# A nanobody against the acyl carrier protein of Trichinella

How does a binder grip a surface where greasy side chains lie among acidic ones? This mostly helical site on the acyl carrier protein of Trichinella mixes leucine, valine and isoleucine with aspartate and glutamate. Covering the hydrophobic groups is generally favorable, but stripping water from a carboxylate is costly unless a polar partner takes its place.

The binder is a nanobody (VHH) of 119 residues. All structures and binding effects here are computed, not measured, and may be mistaken.

Target sequence: MPHKLTKQEVEQRVLKVVKMFHRLQMVNDTNFTLDSHFVNDFGLDSLDHVELMLAVEEEFGIEIPDDEIEKLMTGVKLTNYVCKVKGVEN

Starting nanobody: QVKLQESGGGLVQPGESLTLSCAVSVRISDLKAMGWYRQAPGKQREMVASIRKSGITDYLDSVKGRFTVSRDNTKNTVKLQMNSLKPEDTAIYYCNAYGRIGGKMNSYWGQGTQVTVSS

Residues are numbered sequentially along each chain, without an antibody numbering scheme. Mutations are always in the binder.

At the start, the binder's framework residues Tyr37 and Met47 cover target Asp45 and Leu47. CDR1 lies over target Val50 and Leu54, CDR2 reaches target Asp66 and Glu70, and CDR3 meets target Glu51, Leu54 and Glu57. Each trial is compared with the working design, the best one so far.

## G35T/Y98I/S107G

What does G35T/Y98I/S107G do to the starting nanobody? It is predicted to impair binding greatly, and no reliable pose emerges. In the starting design, binder Tyr98 packs against target Leu47 and hydrogen-bonds to Glu51, a bond isoleucine cannot make. Binder Gly35 only grazes that leucine, while Ser107 has no steady contact. Threonine at 35 may crowd its surroundings, but the effects cannot be separated.

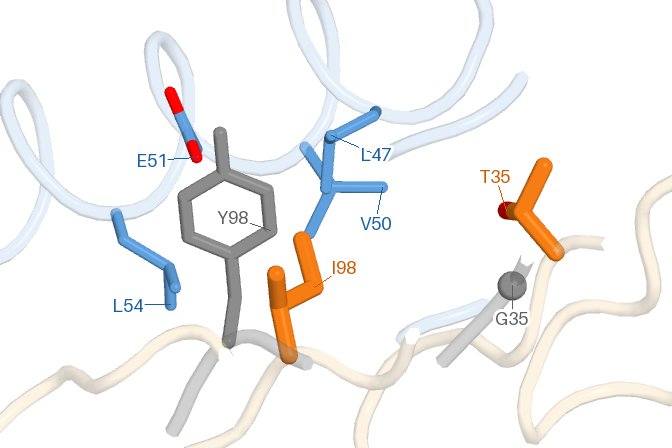
Y98I and G35T near target Leu47, Val50, Glu51 and Leu54, with old side chains gray, new ones orange and target residues blue. Only one of the repeated predictions is pictured each time, with dashes for its possible hydrogen bonds; the text goes by what most predictions agree on, which may be fewer bonds.

## K32E/G35S/R52S

How does K32E/G35S/R52S fare? Predicted binding is severely impaired, with no dependable placement. Binder Lys32 in CDR1 forms a salt bridge with target Glu57 and a hydrogen bond to the backbone of Ile64, so glutamate here plausibly turns attraction into repulsion. Serine at 52 also lacks the reach of the arginine that rests on target Val50, Asp66 and Ile69, and Gly35 again gains a side chain.

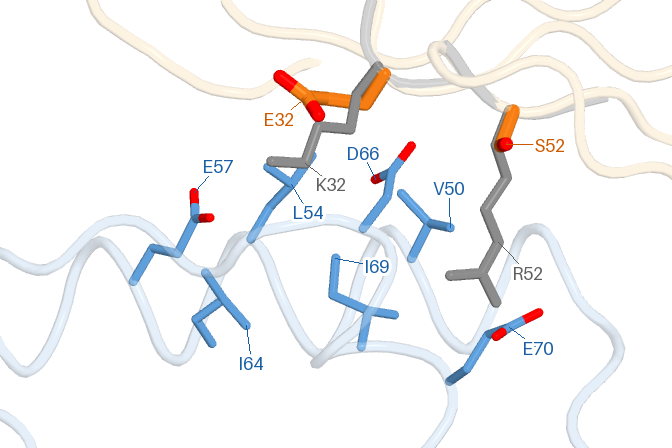
K32E and R52S laid onto the earlier design's pose, near target Val50, Glu57, Ile64, Asp66 and Ile69.

## G35R/Y98F/M105I

What follows from G35R/Y98F/M105I? The set is predicted to impair binding heavily, leaving the pose unsettled. Phenylalanine keeps the ring of binder Tyr98 but drops its hydroxyl, the likely partner of target Glu51. Branched isoleucine replaces the flexible Met105 lying on target Glu51 and Leu54. Arginine at 35 may simply be too large for a spot that holds glycine.

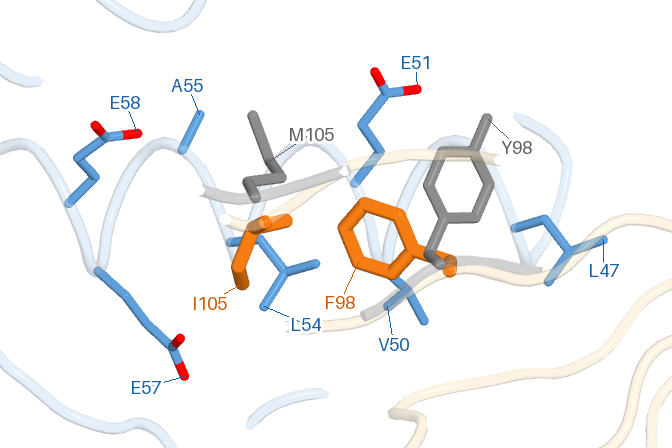
Y98F and M105I laid onto the earlier design's pose, near target Leu47, Glu51 and Leu54.

## S50V/I56Y/M105H

Where does S50V/I56Y/M105H lead? The prediction is a large impairment of binding, without a trustworthy complex. In CDR2, Ser50 touches target Leu47 and Ile56 touches target Glu70, and both replacements are bulkier. Histidine at 105 puts a polar ring where methionine covers target Leu54. Crowding is a possible cause, though no single mutation can be blamed.

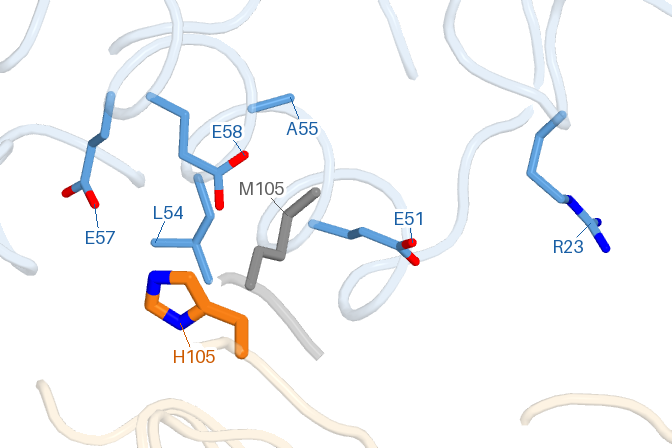
M105H near target Glu51, Leu54, Ala55 and Glu58.

## K53R/I56S/M105P

What is the effect of K53R/I56S/M105P? It is predicted to improve binding, and all three mutations enter the working design. Binder Lys53 hardly reaches target Asp66, whereas Arg53 packs against it and forms a salt bridge. Ser56 hydrogen-bonds to target Glu70, against which isoleucine only packed. In CDR3, Pro105 lies on target Leu54 and Glu58.

Neighbors shift too. Binder Arg52 leaves target Val50 and Asp66 for His49 and Glu70, Ser54 loses its backbone hydrogen bond to target Asp66, and Lys32 gains target Ile69. Better polar partners for the acidic residues may explain the gain, but the credit belongs to the set.

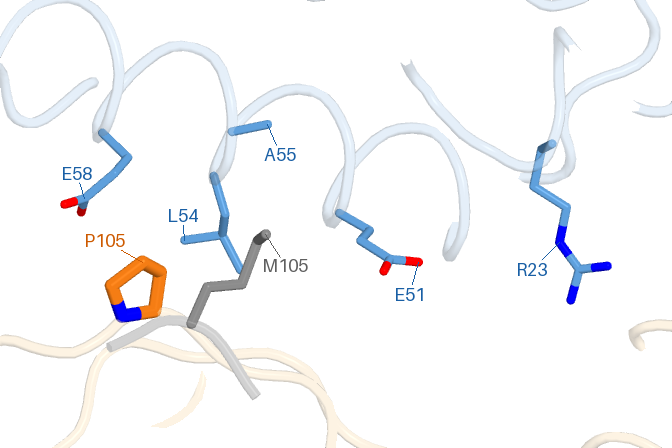
M105P near target Glu51, Leu54, Ala55 and Glu58.

## R53F/D58N/Y98W

How does the working design respond to R53F/D58N/Y98W? Binding is predicted to be greatly impaired, and the nanobody finds no convincing position. Phenylalanine at 53 cannot keep the salt bridge to target Asp66. Tryptophan at 98 needs more room than tyrosine over target Leu47 and Glu51, while D58N removes a charge beside target Ser46. The lost bridge and added bulk are both plausible causes.

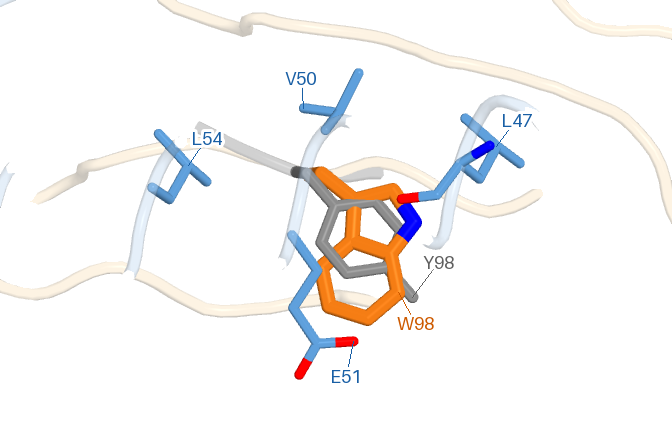
Y98W near target Leu47, Val50, Glu51 and Leu54.

## G35N/S56T/G99L

What happens with G35N/S56T/G99L? A steep impairment of binding is predicted, and the pose becomes uncertain. Threonine retains a hydroxyl like the one binder Ser56 offers target Glu70, so it is chemically the mildest change. The other mutations replace glycines that just brush target Leu47 and Leu54. Such faint contacts do not explain the result.

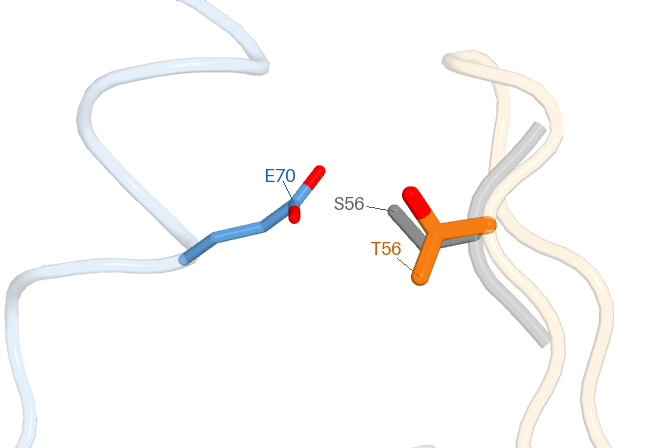
S56T laid onto the earlier design's pose, beside target Glu70.

## G99A/N106L/S107D

What does G99A/N106L/S107D do in CDR3? It is predicted to impair binding and yields no reliable pose. Binder Gly99 and Asn106 skim target Leu54, and Ser107 skims target Glu51, so little direct contact is at stake. Aspartate at 107 might be repelled by that glutamate, or the loop might change shape.

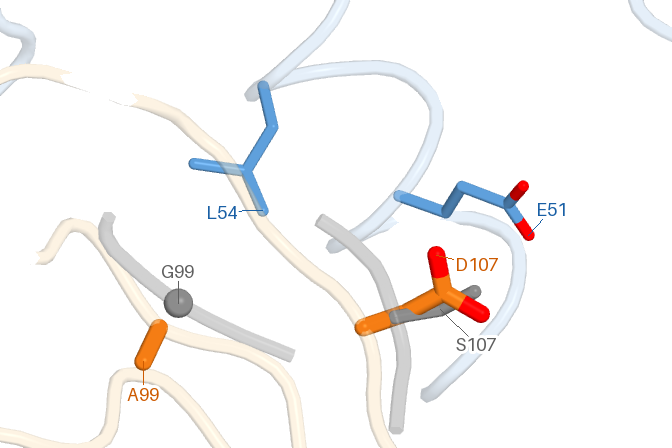
G99A and S107D near target Glu51 and Leu54.

## D58P/G99F/N106D

How does D58P/G99F/N106D compare? This combination is predicted to impair binding sharply, with no clear docking position. Binder Asp58 rests against target Ser46, and proline, lacking a backbone NH, could distort the strand there. Near target Leu54, position 99 gains a ring and 106 gains a negative charge close to an acidic helix. Their separate effects are unknown.

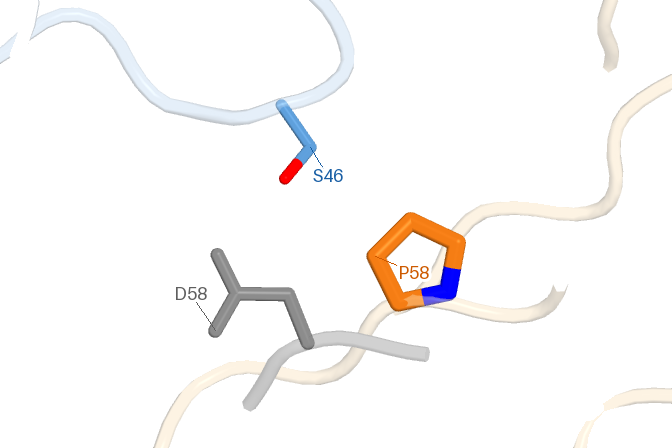
D58P beside target Ser46.

## G35N/S50T/R100E

What comes of G35N/S50T/R100E? Predicted binding is strongly impaired, and no pose can be trusted. Binder Arg100 in CDR3 forms salt bridges with target Glu57 and Glu58, so reversing its charge probably brings repulsion. Threonine also adds bulk at binder Ser50, which hydrogen-bonds to target Ser46 and touches Leu47. Gly35 is replaced as well, further clouding the cause.

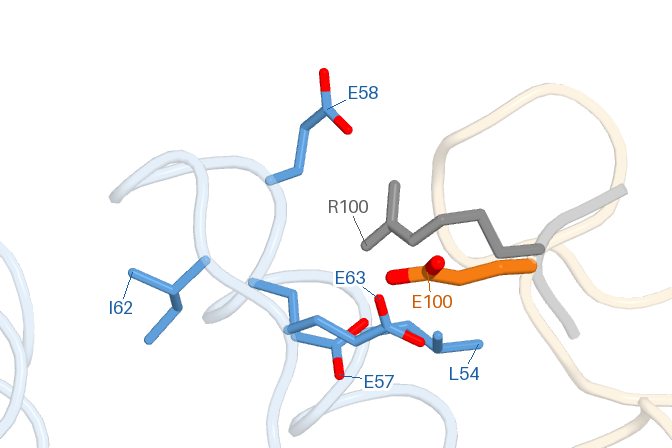
R100E laid onto the earlier design's pose, near target Leu54, Glu57, Glu58 and Ile62.

## S54R/D58V/S107G

What is the outcome of S54R/D58V/S107G? Predicted binding is essentially unchanged, so the working design stays. Binder Arg54 packs against target Asp66 and Asp67 without a salt bridge, giving up serine's hydrogen bond to Glu70. Val58 touches target Ser46 as aspartate did, and Gly107 makes no steady contact. Binder Arg52 trades target Glu70 for hydrogen bonds to Ser46. Gains and losses may roughly cancel.

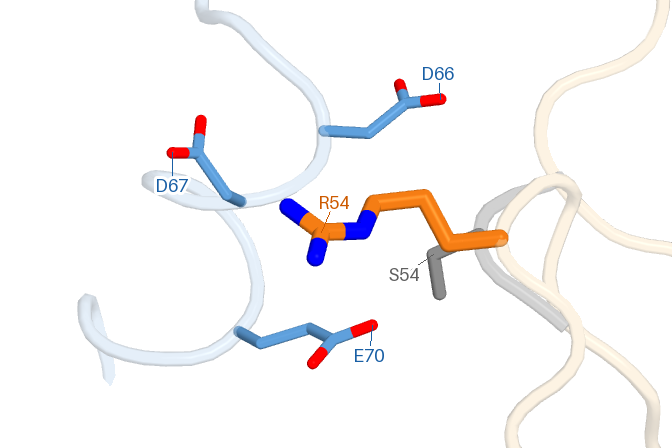
S54R near target Asp66, Asp67 and Glu70.

## G35A/S56N/G99Q

How does the nanobody take G35A/S56N/G99Q? The mutations are predicted to impair binding markedly, leaving no credible pose. Asparagine at 56 changes the reach of the group that hydrogen-bonds to target Glu70, and glutamine at 99 brings a polar group near target Leu54. Even alanine, a minimal replacement for binder Gly35, accompanies a large loss. That position may have no spare room, although it never changes alone.

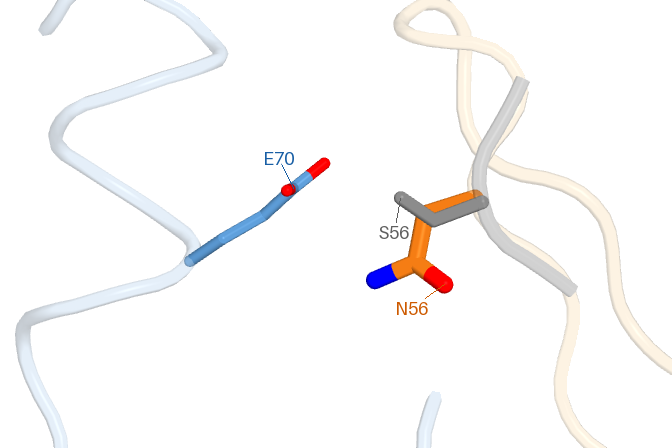
S56N beside target Glu70.

## R53Y/S54R/P105A

What does R53Y/S54R/P105A bring? The prediction is impaired binding. Binder Tyr53 still touches target Asp66 but cannot form a salt bridge, and Arg54 packs there instead of hydrogen-bonding to Glu70. Ala105 keeps target Leu54 but loses Glu58, and binder Arg52 slips off target Glu70. Since S54R also appears in a neutral trial, suspicion leans toward the changes at 53 and 105.

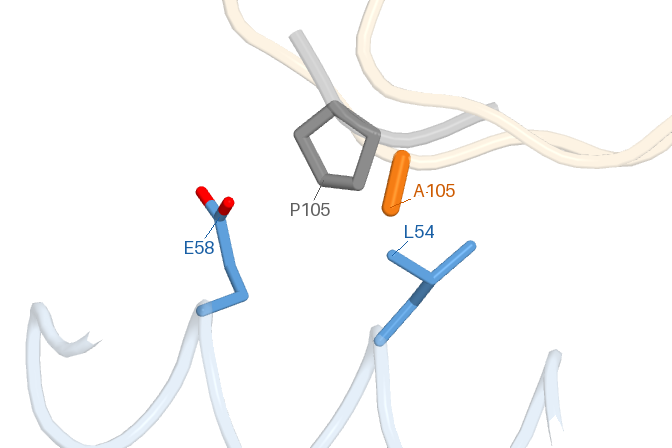
P105A near target Leu54 and Glu58.

## R52L/Y98I/G99F

How does R52L/Y98I/G99F turn out? It is predicted to improve binding greatly and becomes the working design. Binder Ile98 gives up tyrosine's contact with target Leu47 and hydrogen bond to Glu51, packing instead on Val50, Glu51 and Leu54. A branched hydrocarbon plausibly suits this largely greasy helix face. Leu52 keeps target Glu70 but loses the hydrogen bond to His49, while Phe99 scarcely touches target Leu54.

Elsewhere, binder Asn106 packs on target Leu54 and hydrogen-bonds to Glu58, and Arg100 adds packing on that glutamate. Binder Asp58 and Pro105 lose their contacts. CDR3 may be settling differently. Y98I and G99F each appear earlier in sets with large predicted losses, so their accompanying mutations seem to matter.

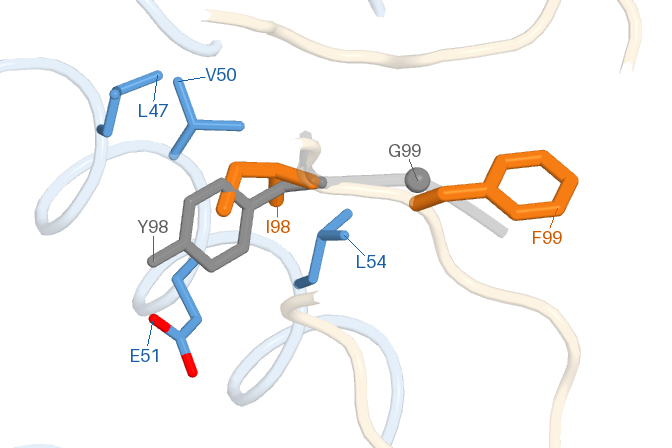
Y98I and G99F near target Leu47, Val50, Glu51 and Leu54.

## A33G/L52F/I98T

What does A33G/L52F/I98T change? Binding is predicted to be badly impaired. Binder Gly33 loses alanine's packing on target Val50, and Thr98 keeps Val50 and Glu51 but not Leu54. Phe52 lies on target Ser46 and Val50 instead of Glu70. Binder Met47 also leaves target Leu47, and Asn106 loses its hydrogen bond to target Glu58. Thinner cover of the hydrophobic patch is a likely contributor.

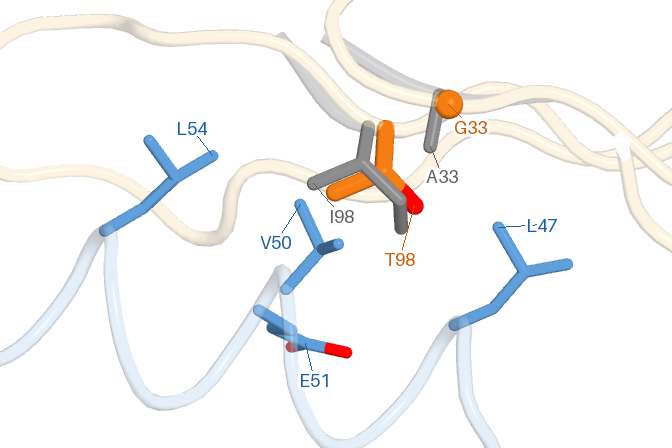
I98T and A33G near target Leu47, Val50, Glu51 and Leu54.

## N96V/I98L/S107T

Where does N96V/I98L/S107T leave the design? It is predicted to impair binding. Binder Leu98 keeps isoleucine's partners and adds target Leu47, yet Val96 has no steady contact and Thr107 barely reaches target Glu51, on which serine packs. Binder Asn106 also leaves target Leu54, and Lys32 leaves target Ile69. Wider contact at one position apparently does not make up for loosening elsewhere.

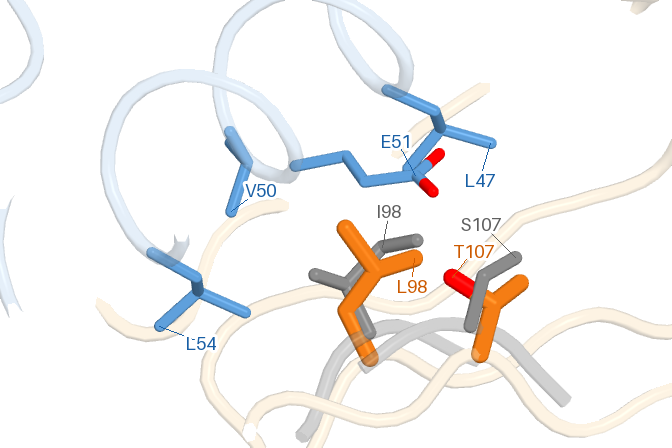
I98L and S107T near target Leu47, Val50, Glu51 and Leu54.

## R53N/N96F/R100N

What results from R53N/N96F/R100N? Impaired binding is predicted. Binder Asn53 loses the salt bridge to target Asp66, and Asn100 loses both the bridge to target Glu57 and the hydrogen bond to the Ile62 backbone. Phe96 gains packing on target Leu47, but Ile98 and Asn106 come off target Leu54. Short, neutral amides probably lack the reach and charge that make arginine useful here.

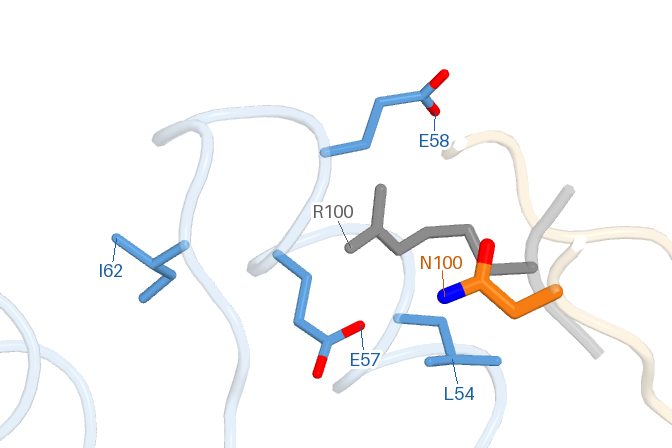
R100N near target Leu54, Glu57, Glu58 and Ile62.

## S50T/S56M/S107G

How does S50T/S56M/S107G fare? A large impairment of binding is predicted. Binder Met56 spreads across target Asp66, Asp67 and Glu70 without serine's hydrogen bond, possibly shielding these acids from water with nothing in return. Thr50 adds contact with target Ser46, while Gly107 only grazes target Glu51. Binder Met47, Leu52 and Lys32 lose target Leu47, Glu70 and Ile69, respectively.

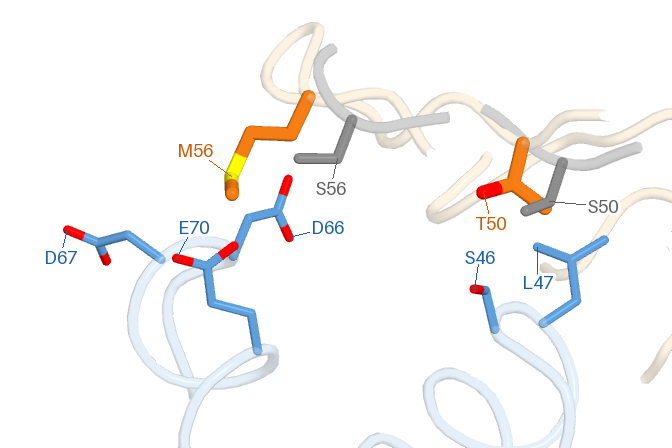
S50T and S56M near target Ser46, Leu47, Asp66, Asp67 and Glu70.

## The resulting design

The best design overall carries R52L/K53R/I56S/Y98I/G99F/M105P. It is predicted to improve binding greatly over the start, and its modelled interface is confident.

Final sequence: QVKLQESGGGLVQPGESLTLSCAVSVRISDLKAMGWYRQAPGKQREMVASILRSGSTDYLDSVKGRFTVSRDNTKNTVKLQMNSLKPEDTAIYYCNAIFRIGGKPNSYWGQGTQVTVSS

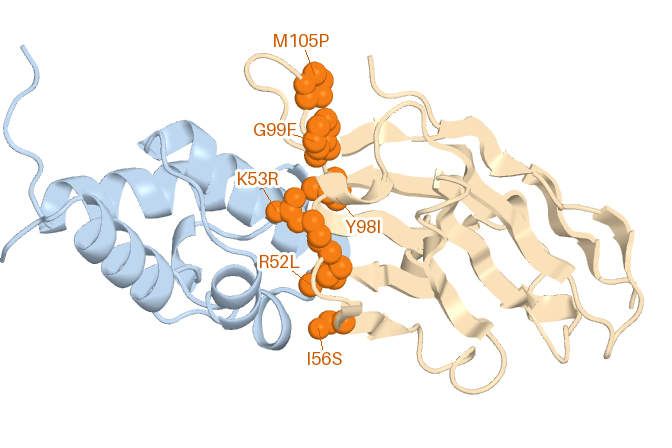
The final complex, with the target pale blue, the binder pale orange and side chains that differ from the start as orange spheres.

## What does this target want from a binder?

The predictions favor hydrophobic cover in the middle of the site. Binder Ile98 and Ala33 meet target Val50, with Ile98 extending to Leu54. Framework Tyr37 and Met47 cover target Leu47 and Asp45, and the tyrosine also hydrogen-bonds to that aspartate.

Around this patch, they favor long, positive side chains and small hydrogen-bond donors. Binder Lys32 and Arg53 pair with target Asp66, and Arg100 pairs with target Glu57. Binder Ser54 and Ser56 hydrogen-bond to target Glu70, and Asn106 to target Glu58. Leu52, Phe99 and Pro105 belong to favored sets, but their individual value is unresolved.

The predictions argue against negative charge at binder positions 32, 100, 106 and 107, removing the arginines at 53 and 100, enlarging Ser50 or Ser56, and replacing Gly35. Because mutations always come in groups, these are tendencies. The favored pattern is a snug hydrophobic center with polar partners that reach the surrounding acids.